A glutamate on a strand of the head-tail adaptor protein from Ligilactobacillus is touched by all three CDR loops of the nanobody examined here. The structures and the effects on binding that follow are a computer model's estimates, plausible perhaps, but none of them measured.

The target sequence: MVKGLNPARMRKRADFGRLASIGKVNPNTGKAIQGFVADFSIWYGDYTLTLSQRLAYHGLDESLARVIFIRHNTKVTEMYKVQLEGKLYDIQEIQADDGLTADGFDLIALKKVKISGK

The starting nanobody: EVQLVESGGGVVQPGGSLRLSCAASGFTFSTRSLYWYRQAAGIERELIAAINLKGSTSYVDSVKGRFTISRDNSENTMYLQMNSLRAEDTGLYYCARMEFTVDEREATITLIWGQGTLVTVSS

In silico complex, binder last:
């Protein structure tokens, strides 16, 4: 059991999905437009990391943008991109619940994604 | 018990190569990001390479093109291939992972480290 988690804070929807061509073309460049296609949604809660924690975690190129929690869900794997509040993220790692209780939570660390050809 | 055990360090001449290993146990390896740090004498540990759960990698500029981080999830092992070694690469090399803990209002990140493996590049 993850200490201190409050399920009532899980008040927003996280969409899990993939980038795919949406059948449109950028009229200025002629390139296909990529868009996010959701496969399923889960309620989530989030945490904001402090600046020192972000620096310790990232160190190299990209800031860790978000850490979210969800109820344990085996459908969530590294294959998905995640959309939160209209913004797109990659999964950096998943810390699964310890498995000691039936109603555990997973923590997911996320990094922002830039979509090429925007 | 969470463990990270580095190995593969040694003494090499400049221009030489070494391959470091980080054997992991006590956690689900395949879903975690993993990191190599190094520490030269008199300096704080510095992050040098990272690999996420999908295998995407990042490097500091000083090792780009010379070092390659990789992972083998079936063996719960991360690697660092070090080529074209220089004297400034001398130091203790550590593998690490993040541990996230949360309480009601804050997330805390700590690092879990191995014992380190010594790399000496001497002319």
């Amino acid at each position: 059991m993850v200490k201190g988690l409050n399920p009532a804070r899980m008040r927003k929807r996280a969409d899990f999905g993939r980038l795919a061509s949406i059948g449109k073309v950028n009229p200025n460049t002629g390139k296909a437009i990529q868009g996010f296609v959701a496969d399923f949604s889960i309620w989530y809660g989030d945490y904001t990391l402090t600046l020192s924690q972000r620096l310790a975690y990232h160190g190299l190129d990209e800031s860790l943008a978000r850490v979210i929690f969800i109820r344990h869900n085996t459908k969530v794997t590294e294959m998905y991109k995640v959309q939160l509040e209209g913004k797109l993220y990659d999964i950096q790692e998943i810390q699964a619940d310890d498995g000691l209780t039936a109603d555990g939570f997973d923590l997911i660390a996320l990094k922002k994604v830039k979509i090429s050809g925007k | 018990e969470v463990q990270l055990v580095e190995s593969g360090g040694g003494v090499v001449q400049p221009g030489g190569s070494l391959r470091l290993s980080c054997a992991a146990s006590g956690f689900t390896f395949s879903t975690r990001s993993l990191y190599w740090y190094r520490q030269a004498a008199g300096i704080e540990r510095e992050l040098i390479a990272a690999i996420n759960l999908k295998g995407s990698t990042s490097y500091v500029d000083s090792v780009k093109g010379r070092f390659t981080i990789s992972r083998d999830n079936s063996e719960n092992t991360m690697y660092l291939q070090m080529n074209s070694l220089r004297a400034e690469d001398t130091g203790l090399y550590y593998c690490a992972r993040m541990e996230f803990t949360v309480d009601e209002r804050e997330a805390t990140i700590t690092l879990i480290w191995g014992q380190g493996t010594l790399v000496t590049v001497s002319s």

That glutamate is target Glu93, and it forms a salt bridge with binder Arg32. CDR1 and CDR2 lie against its strand, while CDR3 extends toward target Tyr47 and the N-terminal loop. Each round mutates the running best and is judged against it.

Round 1 makes E106T in CDR3, where the glutamate only grazes target Tyr47. The mutation is predicted to be beneficial and is carried forward. Threonine lightly touches target Tyr47, Thr48 and Thr50, and binder Tyr35 gains a hydrogen bond to target Tyr57. A short, uncharged side chain may suit this uncharged patch better.

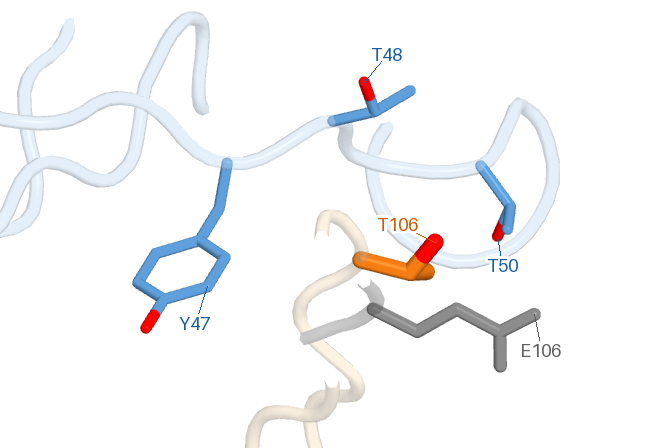
E106T beside target Tyr47, Thr48 and Thr50, with the old side chain gray, the new one orange and target residues blue. In every panel, a dashed line is a polar contact in that particular model; a bond that most other predictions lack is treated as absent in the text.

Round 2 tries M98F at a CDR3 methionine resting against target Tyr57. The prediction is neutral, so methionine stays. The ring adds contact with target Ala56, but several hydrogen bonds elsewhere disappear, and the gains and losses may cancel.

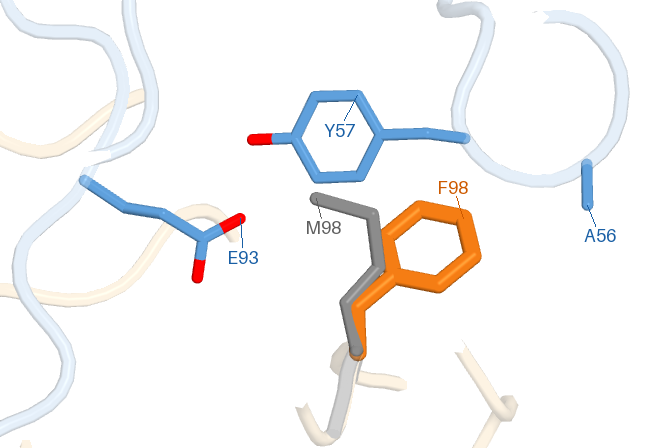
M98F with target Ala56, Tyr57 and Glu93.

In round 3, L53I alters a CDR2 leucine nestled against target Glu78 and the strand from Ile91 to Ile94, with a backbone hydrogen bond to Gln92. This is predicted to be deleterious. Isoleucine keeps only the Glu78 and Glu93 contacts and loses that bond. Branching closer to the backbone probably spoils the fit.

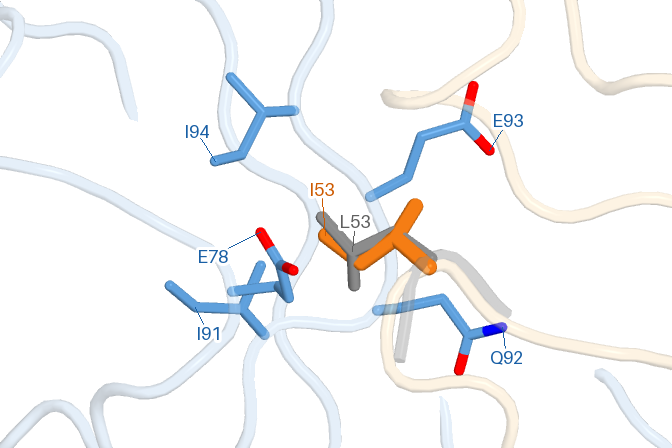
L53I with target Glu78 and Ile91 through Ile94.

Round 4 brings R32Q to the CDR1 arginine that pairs with target Glu93 and leans on Gln95. A strongly deleterious effect is predicted. Glutamine hydrogen bonds to Gln95, but the salt bridge is gone and the nanobody shifts, suggesting that a neutral polar group cannot replace the charge pair.

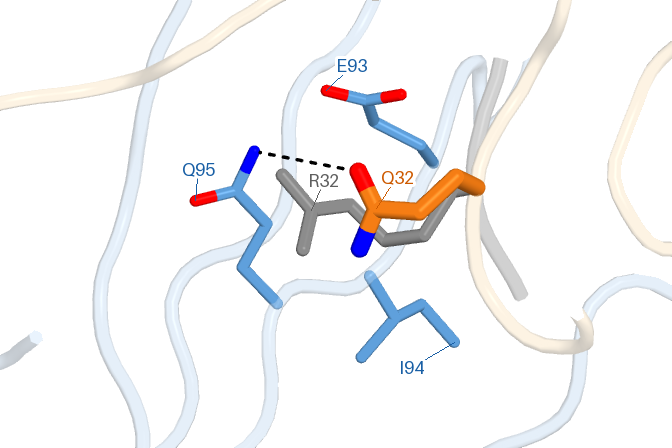
R32Q with target Glu93, Ile94 and Gln95.

Round 5 combines R32Y, at the same arginine, with S58G, at a CDR2 serine touching target Leu60. Together they are predicted to be strongly deleterious. Tyrosine lies against target Glu93 and Gln95 without a salt bridge, and glycine hardly reaches Leu60. Either loss could contribute.

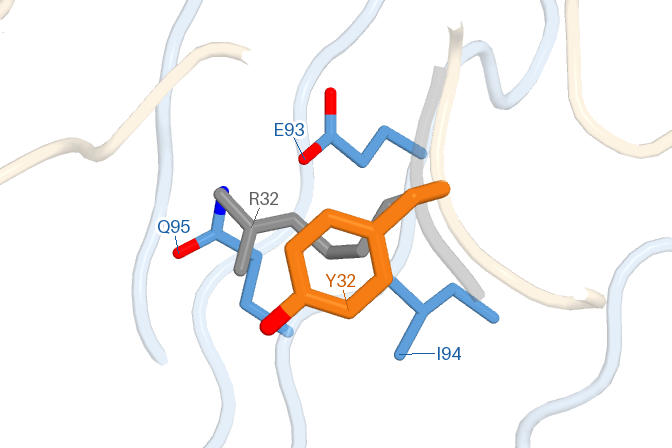
R32Y with target Glu93, Ile94 and Gln95.

With R32D, round 6 replaces target Glu93's arginine partner with aspartate. The predicted effect is severely deleterious. No reliable placement of the nanobody emerges, plausibly because two negative charges would now face each other.

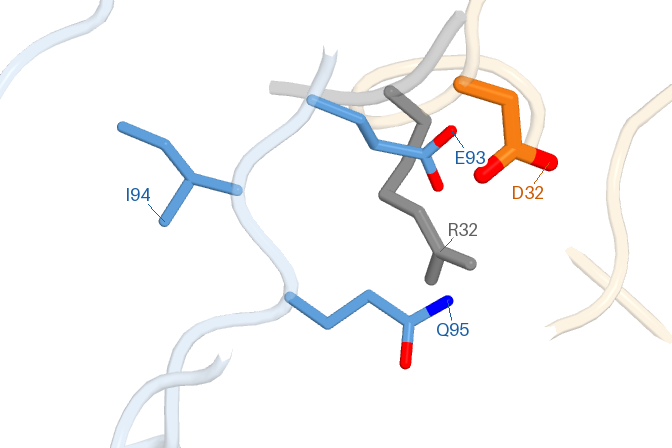
R32D with target Glu93, Ile94 and Gln95.

Round 7 tests D103R in CDR3, where aspartate brushes target Gly4 and Tyr47. The mutation is predicted to be highly deleterious, and the complex cannot be modelled with confidence. Such faint contacts do not explain so large an effect.

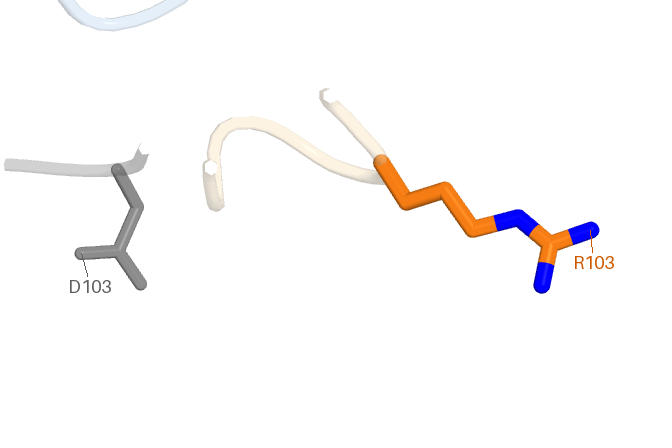
D103R laid onto the earlier design's pose, with no target residue close enough to draw.

In round 8, N52D changes a CDR2 asparagine that hydrogen bonds to target Gln92. It comes out neutral in the prediction and is not kept. Aspartate forms a salt bridge with target Lys111 instead, apparently an even trade.

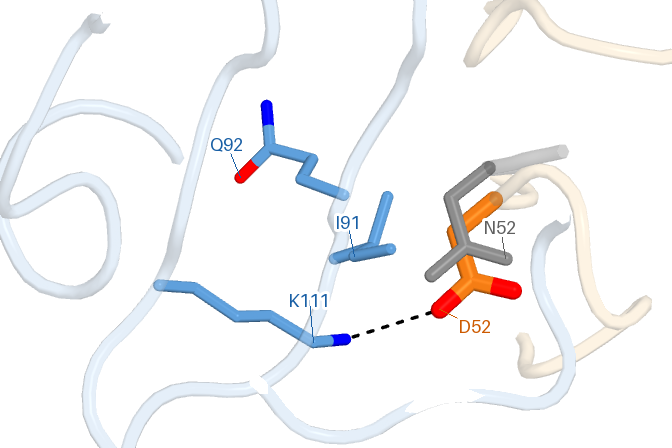
N52D with target Ile91, Gln92 and Lys111.

Round 9 makes T31M in CDR1, where threonine holds target Ile94 through packing and two hydrogen bonds. The change is predicted to be neutral. Methionine loses the side-chain bond but retains the packing and the bond between backbones, which seem to suffice.

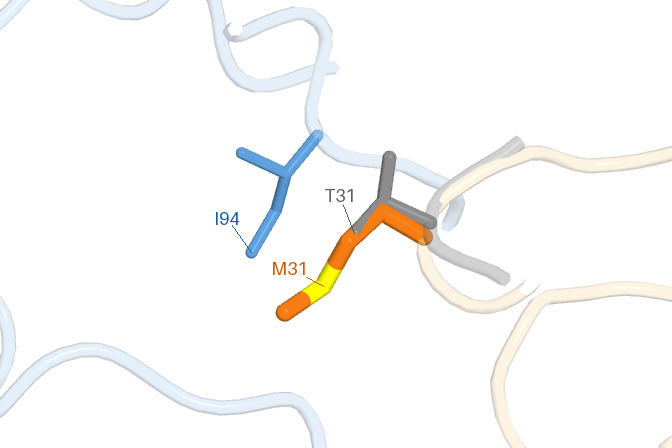
T31M with target Ile94.

Round 10 introduces T28N at a CDR1 threonine with no lasting target contact. Its predicted effect is neutral. Asparagine makes no stable contact either, as befits a position outside the interface.

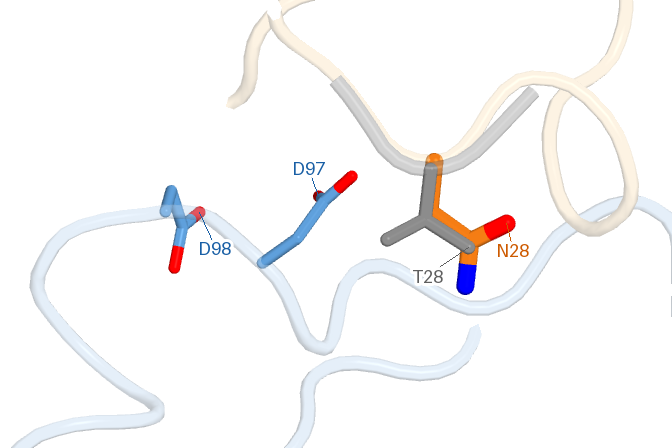
T28N with target Asp97 and Asp98.

Round 11 joins R32K and N52D, changing the partners of target Glu93 and Gln92. The combination is predicted to be deleterious. Binder Asp52 again pairs with target Lys111, while the new lysine touches target Glu93 and Gln95 and bonds to the Ile94 backbone without forming a salt bridge. Since N52D alone is neutral, lysine is the likelier cause: arginine's reach and forked tip may matter as well as its charge.

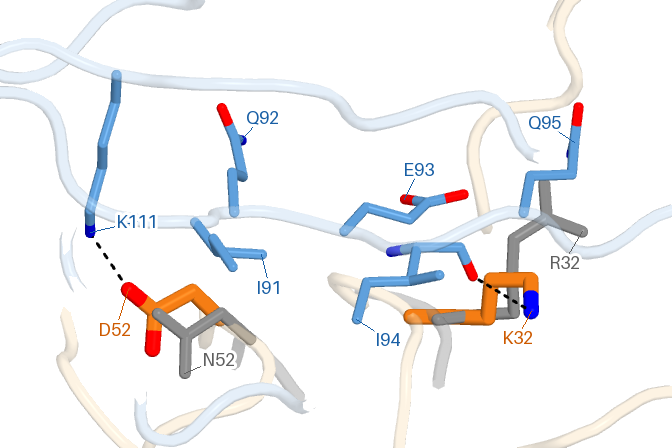
R32K and N52D with target Ile91 through Gln95 and Lys111.

Round 12 pairs S58N, at the serine against target Leu60, with V102P, at a CDR3 valine against target Tyr47 and Leu107. Predicted to be beneficial, the pair joins E106T in the running best. Proline keeps valine's contacts and adds target Gly4 and Leu5, though asparagine only skims Leu60 and binder Glu104 loses its backbone bond to target Arg9. Broader packing and a stiffer loop may help, but neither mutation is tested alone.

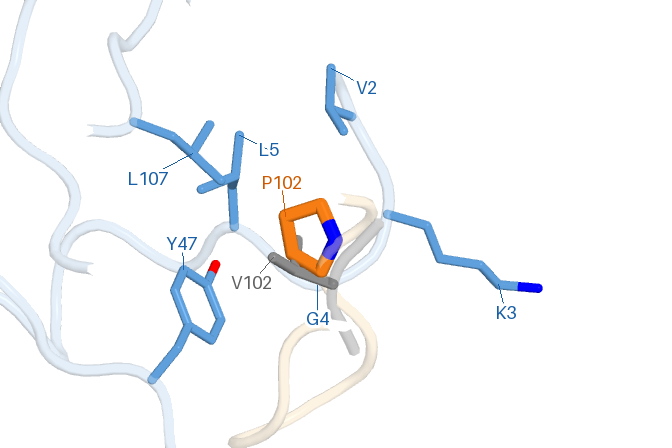
V102P with target Val2 through Leu5, Tyr47 and Leu107.

Round 13 applies M98R to the methionine lying on target Tyr57. This mutation is predicted to be beneficial and is retained. Arginine forms a salt bridge with target Glu93, hydrogen bonds to Tyr57 and the Glu62 backbone, and touches Leu64. Binder Tyr35, Ala50 and Asn58 also gain contacts with target Glu62. A long, positive side chain probably exploits these acidic surroundings as methionine and phenylalanine cannot.

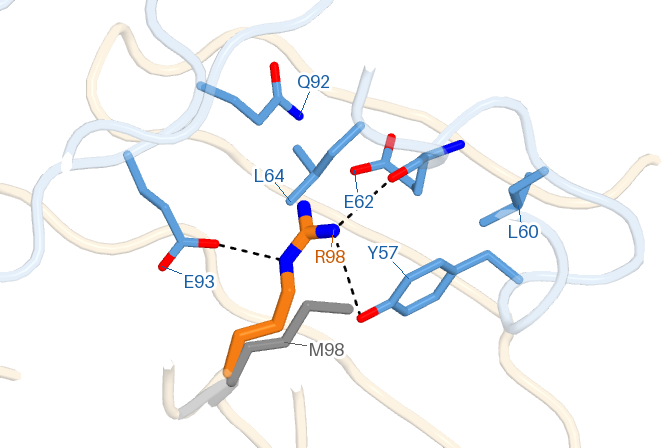
M98R with target Tyr57, Glu62, Leu64 and Glu93.

Round 14 makes F100D and A107L in CDR3. The phenylalanine sits among target Leu64, Val67, Glu93, Gln95 and Ala109, and the alanine meets target Tyr47. The prediction is strongly deleterious, with no dependable binding geometry. Aspartate may be unwelcome in a partly hydrophobic site beside Glu93, and leucine may crowd its neighbours, but the effects cannot be separated.

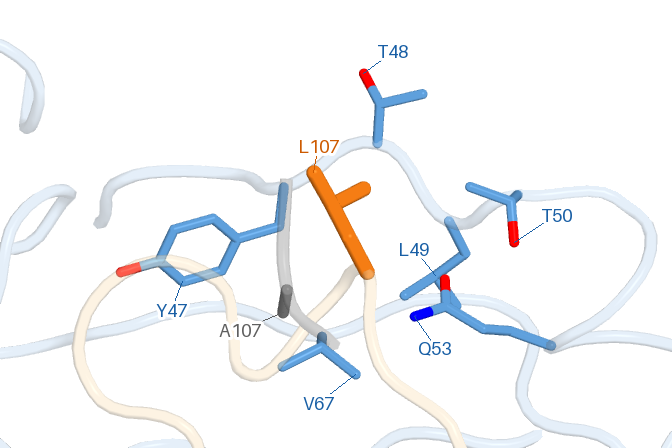
A107L laid onto the earlier design's pose, with target Tyr47 through Thr50, Gln53 and Val67.

In round 15, R105M replaces a CDR3 arginine that lies near the like charge of target Arg9 and shares a backbone hydrogen bond with Thr48. The swap is predicted to be neutral and is set aside. Methionine rests against Arg9 and preserves the bond, so any repulsion relieved is probably small.

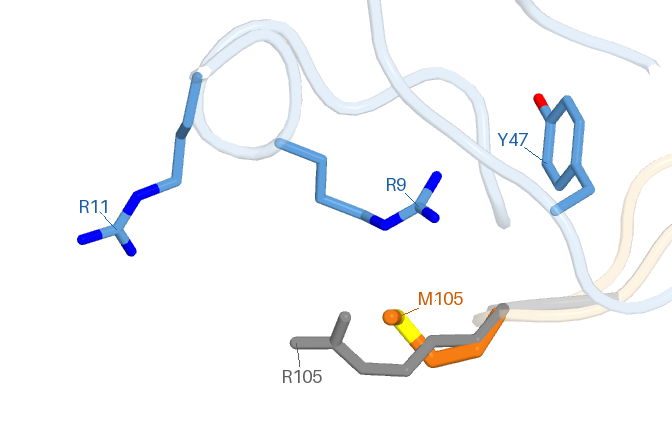
R105M with target Arg9, Arg11 and Tyr47.

Round 16 combines N58I and E104W. The asparagine touches target Leu60 and hydrogen bonds to Glu62, while the CDR3 glutamate grazes target Lys3, Gly4, Arg9 and Tyr47. A severely deleterious result is predicted, and the nanobody's position becomes uncertain. Isoleucine cannot make that hydrogen bond, and tryptophan trades negative charge for bulk near basic residues; either could be responsible.

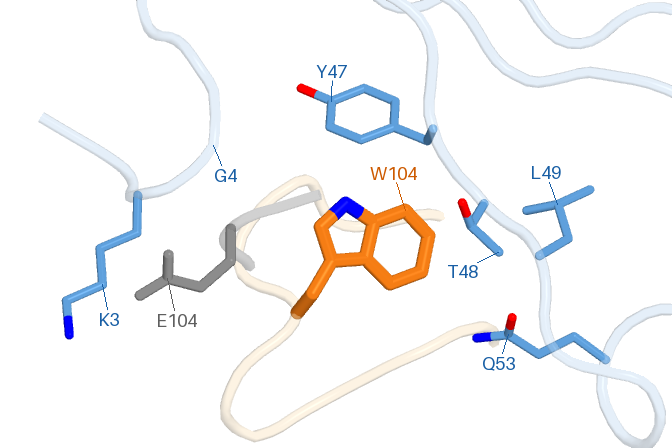
E104W laid onto the earlier design's pose, with target Lys3, Gly4, Tyr47 through Leu49 and Gln53.

Round 17 tests K54N with E99G. The CDR2 lysine contacts target Glu78 and forms a salt bridge with Asp90, and the CDR3 glutamate just reaches target Gln95. The pair is predicted to be highly deleterious, leaving no trustworthy model of the complex. The missing salt bridge, a loop loosened by glycine, or both may be the cause.

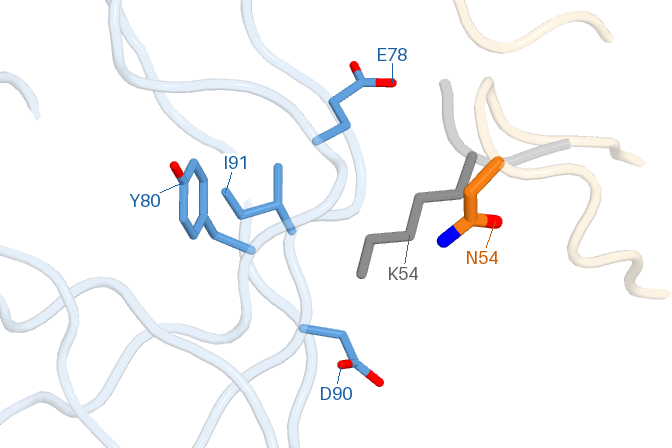
K54N with target Glu78, Tyr80, Asp90 and Ile91.

The best design overall carries S58N, M98R, V102P and E106T. It is predicted to be far better than the start, with a confidently modelled interface.

Its sequence: EVQLVESGGGVVQPGGSLRLSCAASGFTFSTRSLYWYRQAAGIERELIAAINLKGSTNYVDSVKGRFTISRDNSENTMYLQMNSLRAEDTGLYYCARREFTPDERTATITLIWGQGTLVTVSS

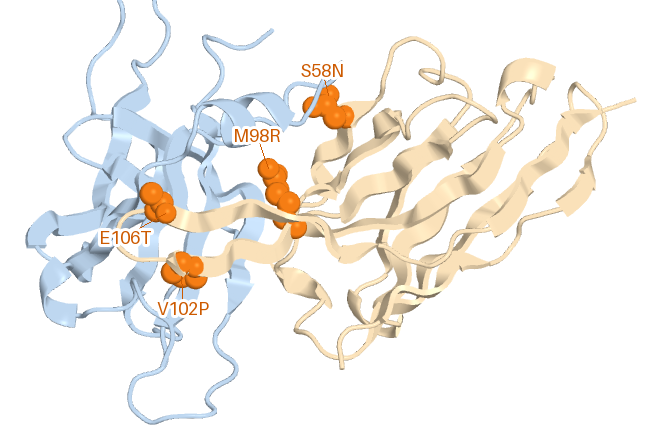
The final complex, with the target pale blue, the binder pale orange and side chains that differ from the start as orange spheres.

Against this target, the predictions favor arginines at binder positions 32 and 98, both paired with target Glu93. Along that glutamate's strand they favor leucine at binder position 53 and backbone hydrogen bonds from positions 31, 33 and 100. Binder Phe100, in its partly hydrophobic site, and Lys54, facing target Asp90, look worth preserving, although each is changed only alongside another mutation. Compact residues, binder Pro102, Thr106 and Ala107, appear to suit the surface around target Tyr47, and binder Asn58 offers a hydrogen bond to target Glu62, with the proline and asparagine supported only as a pair.

Binder positions 28, 31, 52 and 105 tolerate the single substitutions tried. The predictions argue against replacing binder Arg32, even with lysine, and against isoleucine at 53 or arginine at 103. More tentatively, they discourage an acid at 100 and bulky side chains at 104 or 107.